Interface edits in a minibinder designed against a bleomycin resistance protein

The target is a bleomycin resistance protein from Actinomycetes.

Target sequence: MIHDDTARRSRGIARAPVYLDHVNARLNGQTAPILPSRDLSATVEFYTRLGFTVDGRYPDDGYLIISRDDVELHFFSAPDMSPLADAHAVYLRLDTDVRAVHEEWSRLGITDSPTGNPRLLAPEMTGYGMLEFALVDPDGNLFRIGAEIP

Starting binder sequence: MSKEVLEAAKKLVEALDEFNSSGGDEELYEDELEAAEELLEVVEEYVESNEDVDEELKELYEELKAYVNRPLNETDILIKAVARELIKRFS

Every structure and binding outcome described here comes from computation, not from experiment.

The first mutant carries R84K, in helix 4 of the binder, where arginine forms a salt bridge with target E124. The edit leaves the predicted hold on the target about as it was in the starting design. Lysine keeps the bridge, suggesting that either positive side chain serves, and the starting design remains the running best.

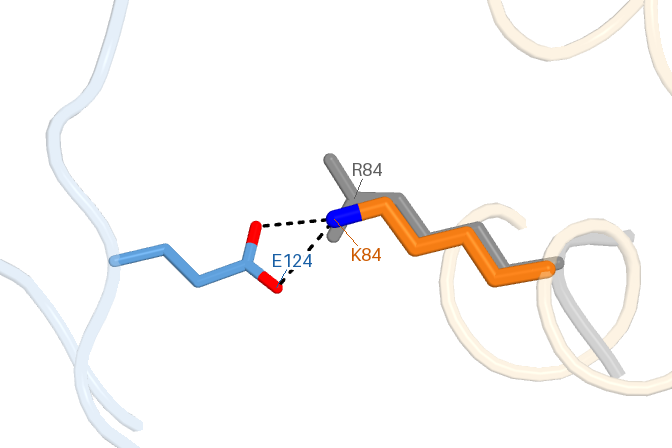
The R84K edit beside target E124, with the old side chain in gray, the new one in orange and target residues in blue. These views use one predicted model apiece and draw its polar contacts as dashes; a bond that most other predictions lack is treated as absent in the text.

The next mutant combines S21T, E56D, R70K and L78N. Binder L78, in helix 4, rests against target V136 and L142, while the other three only graze the target. These edits yield a binder predicted to grip far less firmly than the running best. The pose shifts, N78 hydrogen-bonds to target R119 and the P114 backbone, and the other edited residues make no stable contact. Putting a polar amide at a hydrophobic patch is a plausible cause, though the edits cannot be separated.

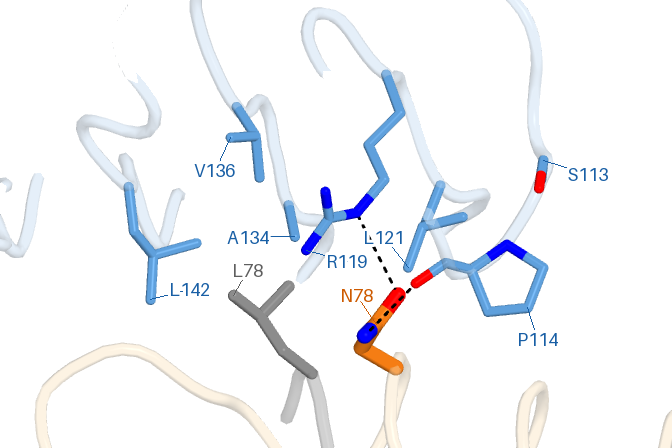
The L78N edit with target S113, P114, R119, L121, A134, V136 and L142.

L78W alone replaces the same leucine over target V136 and L142. Against the target, this form is predicted to perform far worse than the running best. No reliable pose emerges, perhaps because the indole ring is too bulky for the site.

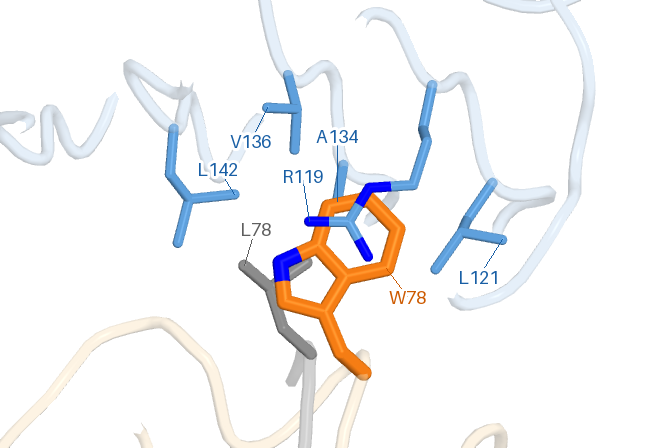
The L78W edit with target R119, L121, A134, V136 and L142.

Another mutant joins E62A, A66L, E74Q and R84A. In helix 3, binder E62 brushes target L84 and A66 packs against it. Loop residue E74 touches target A89 and makes a backbone hydrogen bond with target R144, and R84 pairs with target E124. The edits leave the modelled hold much looser than that of the running best. That hydrogen bond and the E124 bridge disappear, and L66 only skims target L84. A new salt bridge from binder D76 to target R144 apparently cannot offset these combined losses.

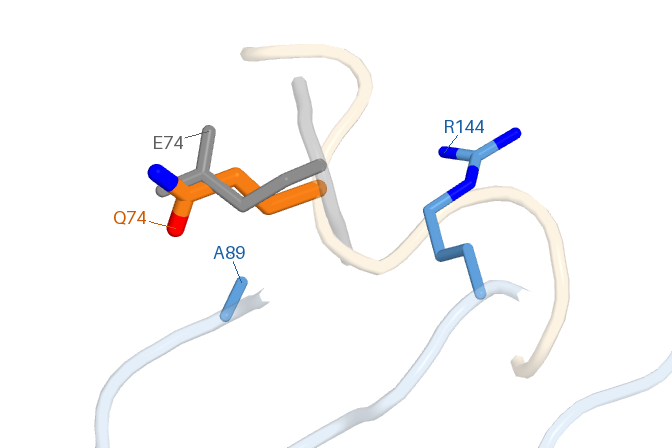
The E74Q edit with target A89 and R144.

E59K, E63D, K80P and E85S come together. In helix 3, binder E59 hydrogen-bonds to target T115, and E63 contacts T115 and bridges to target R119. In helix 4, K80 grazes target E124 and E85 lies against target P114. The resulting binder is expected to grip far less firmly than the running best, and it cannot be placed with confidence. The charge reversal, the shorter acid and a helix-breaking proline could each contribute.

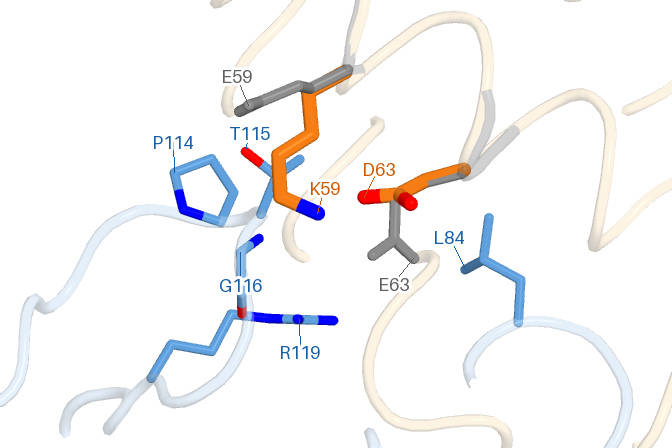
The E63D and E59K edits, laid onto the earlier design's pose, with target L84, P114, T115, G116 and R119.

R70Q alters a binder loop residue that lightly touches target A85. This form is predicted to perform on a par with the running best, which is retained. Glutamine is just as peripheral, and binder N73 gains a backbone hydrogen bond with target R144. The positive charge at position 70 seems dispensable.

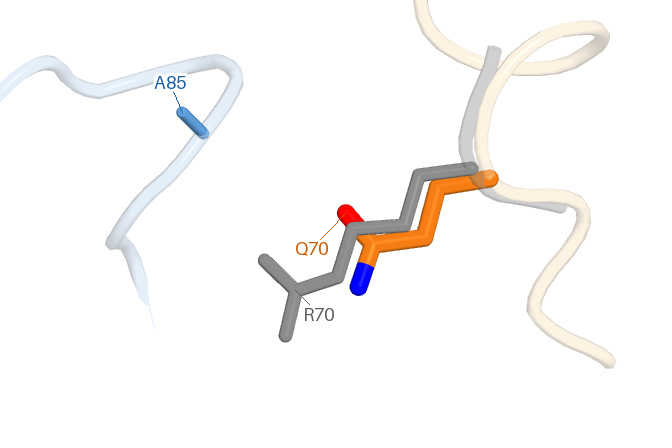
The R70Q edit with target A85.

The following mutant has E63F, A66L, A81Y and R84K. The original binder residues contact target T115 and R119, L84, P114 and E124, respectively. The edits leave the predicted hold far looser than that of the running best. F63 and L66 lose stable contact, while Y81 leaves target P114 for L121, A122 and E124, hydrogen-bonding to the A122 backbone. Binder E59 and L60 also lose interactions. Since R84K alone is tolerated, the three larger side chains probably bear the cost, perhaps by displacing helix 3.

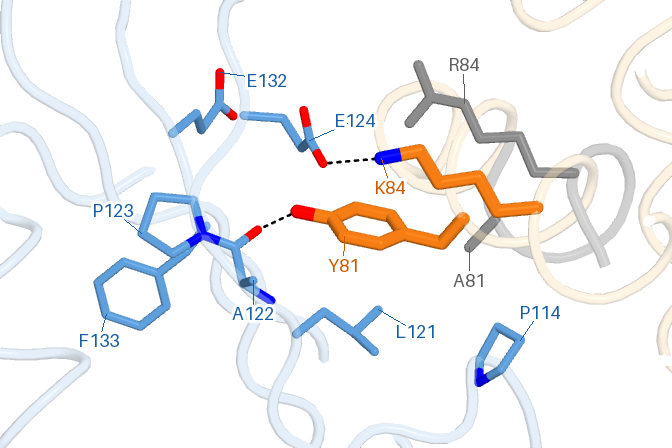
The A81Y and R84K edits with target P114, L121, A122, P123, E124, E132 and F133.

E85Q removes the charge from a helix 4 residue that sits against target P114. It yields a binder predicted to grip about as firmly as the running best, and is not kept. Glutamine preserves the contact, although binder N20 loses touch with target Y128. Packing on the proline probably needs no charge.

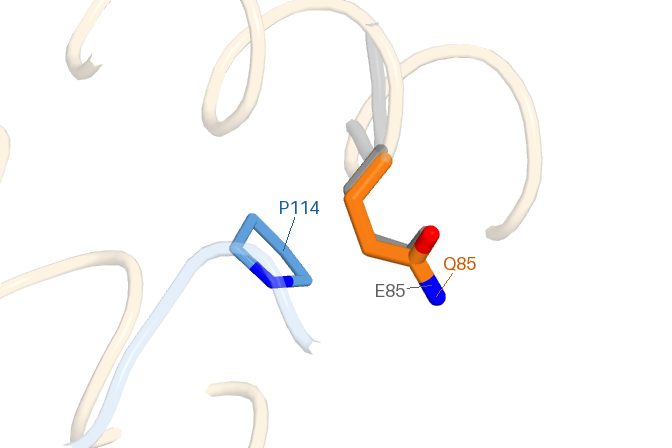
The E85Q edit with target P114.

N20E lies in helix 1, where asparagine rests against target Y128. This form is predicted to perform better than the running best and takes its place. Glutamate keeps the tyrosine contact and adds a hydrogen bond to the backbone of target G127, although binder E74 loses its backbone bond with target R144. The longer side chain probably reaches this target loop more easily, and a carboxylate is a good acceptor for a backbone amide.

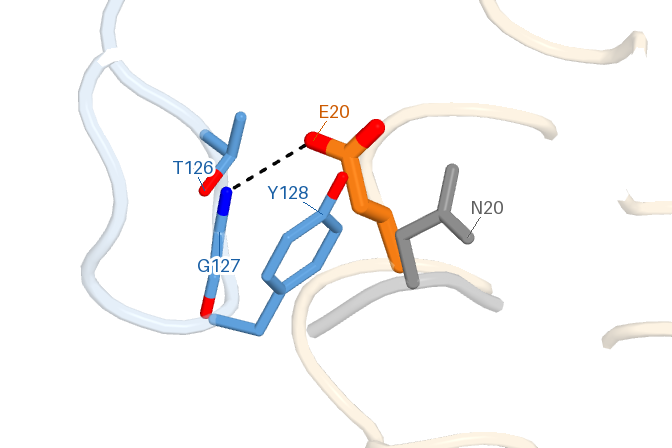
The N20E edit with target T126, G127 and Y128.

On this background come E59D, L72K, D76E and I77V. Binder E59 hydrogen-bonds to target T115, while L72 in the loop and D76 in helix 4 have no lasting contact. I77, also in helix 4, spreads across target E132, F133, A134, L142 and R144. The edits leave the modelled hold tighter than that of the running best, and all four are carried forward. K72 hydrogen-bonds to the backbone of target A85 as binder R70 gives up such a bond. D59 only packs against target T115, V77 retains just target R144, and E76 makes no stable contact. Lysine may anchor the loop better, but the contacts do not clearly explain the gain, and no edit can be singled out.

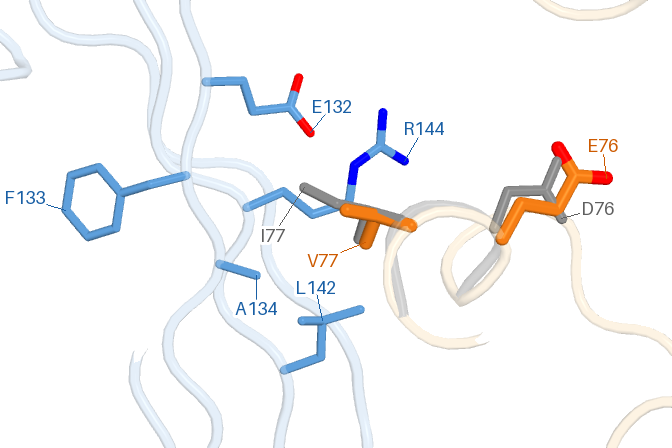
The I77V and D76E edits with target E132, F133, A134, L142 and R144.

L78F puts an aromatic ring in place of the leucine that meets target V136 and L142. It yields a binder expected to grip far less firmly than the running best. Phenylalanine keeps both contacts and adds target R119, but binder E20 loses packing on target T126 and G127, and binder L60 loses target T115. Together with the tryptophan and asparagine mutants, this suggests a site that needs both the size and the nonpolar character of leucine.

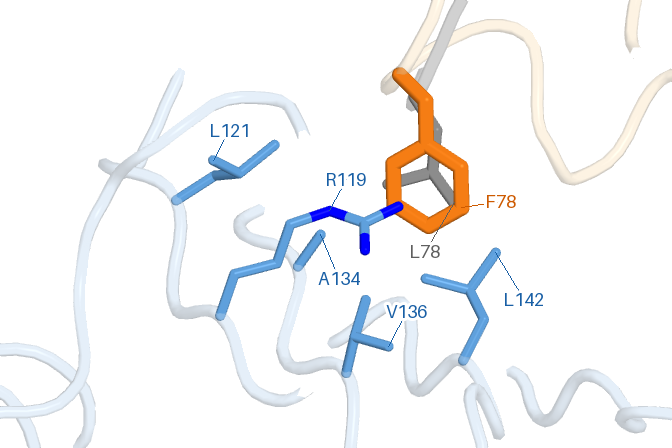
The L78F edit with target R119, L121, A134, V136 and L142.

S21K changes a helix 1 residue at the fringe of target G127. Its predicted performance matches that of the running best, so serine stays. Lysine is equally marginal, probably pointing its charge into solvent.

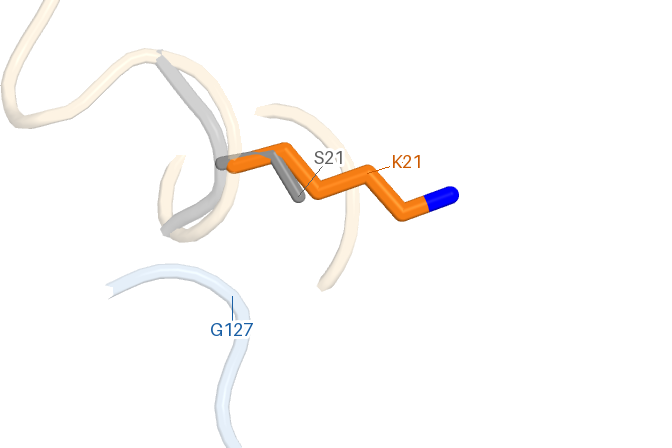
The S21K edit with target G127.

T75L replaces a binder loop threonine that just reaches target L142. The edit leaves the computed hold about level with the running best and is not adopted. Leucine makes the same faint contact, so its added hydrophobic surface appears to go unused.

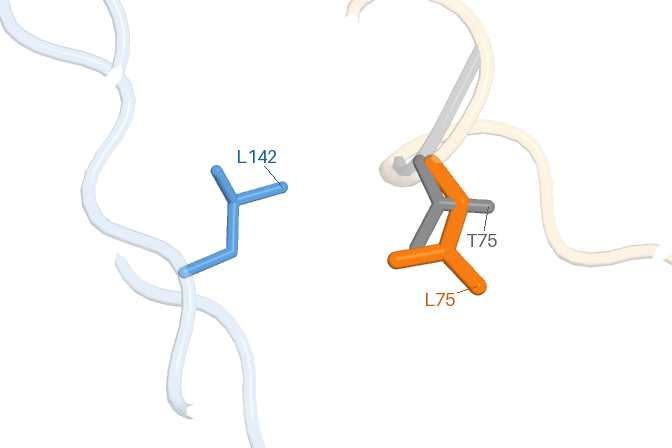
The T75L edit with target L142.

Y67F removes the hydroxyl from a helix 3 residue with no stable target contact. This binder is predicted to grip just as firmly as the running best, which stands. Phenylalanine also stays clear of the target, so the hydroxyl seems unimportant to the interface.

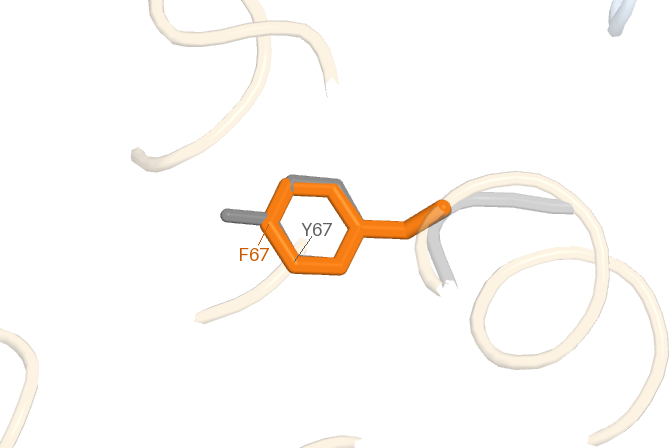
The Y67F edit, with no target residue near enough to be drawn.

A further mutant combines D59Q, K72L, T75L and V77M. Binder D59 touches target T115, K72 bonds to the target A85 backbone, T75 grazes target L142 and V77 packs against target R144. This form is predicted to perform worse than the running best and is set aside. Q59 restores a hydrogen bond to target T115, and M77 trades target R144 for E132, F133 and A134, while L72 loses contact. T75L alone is neutral, so the cause probably lies among the other three edits, possibly in the lost lysine bond.

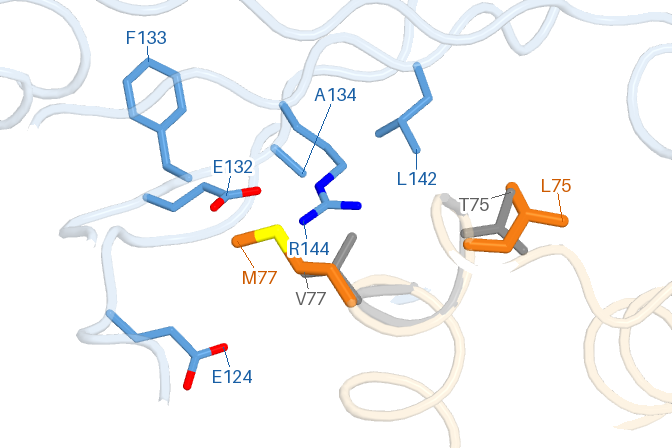
The V77M and T75L edits with target E124, E132, F133, A134, L142 and R144.

The best design overall carries N20E, E59D, L72K, D76E and I77V. It is predicted to bind far better than the starting design, with a confidently modelled interface.

Final binder sequence: MSKEVLEAAKKLVEALDEFESSGGDEELYEDELEAAEELLEVVEEYVESNEDVDEELKDLYEELKAYVNRPKNETEVLIKAVARELIKRFS

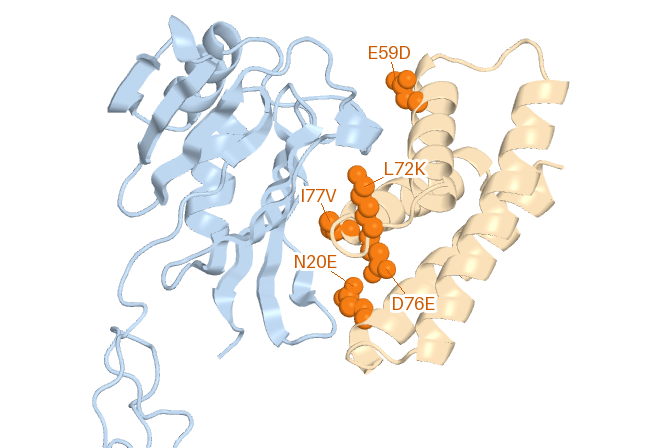
The whole final complex, with the target in pale blue, the binder in pale orange and the side chains that differ from the start as orange spheres.

The predictions favor a binder with leucine at position 78, over target V136 and L142, and glutamate at 20, reaching the target loop from T126 to Y128. Binder D59, L60, A81 and E85 gather around target P114 and T115, with glutamine serving equally at 85. Salt bridges join an acid at binder 63 to target R119 and either arginine or lysine at binder 84 to target E124. Lysine at 72 and valine at 77 are favored as part of a group of edits, whereas positions 21, 67, 70 and 75 tolerate the single edits tried. The clearest thing to avoid is an aromatic ring at 78. On weaker evidence from combined edits, the predictions also disfavor a polar residue there, bulk in place of binder A66 and A81, proline within helix 4 and loss of either salt bridge.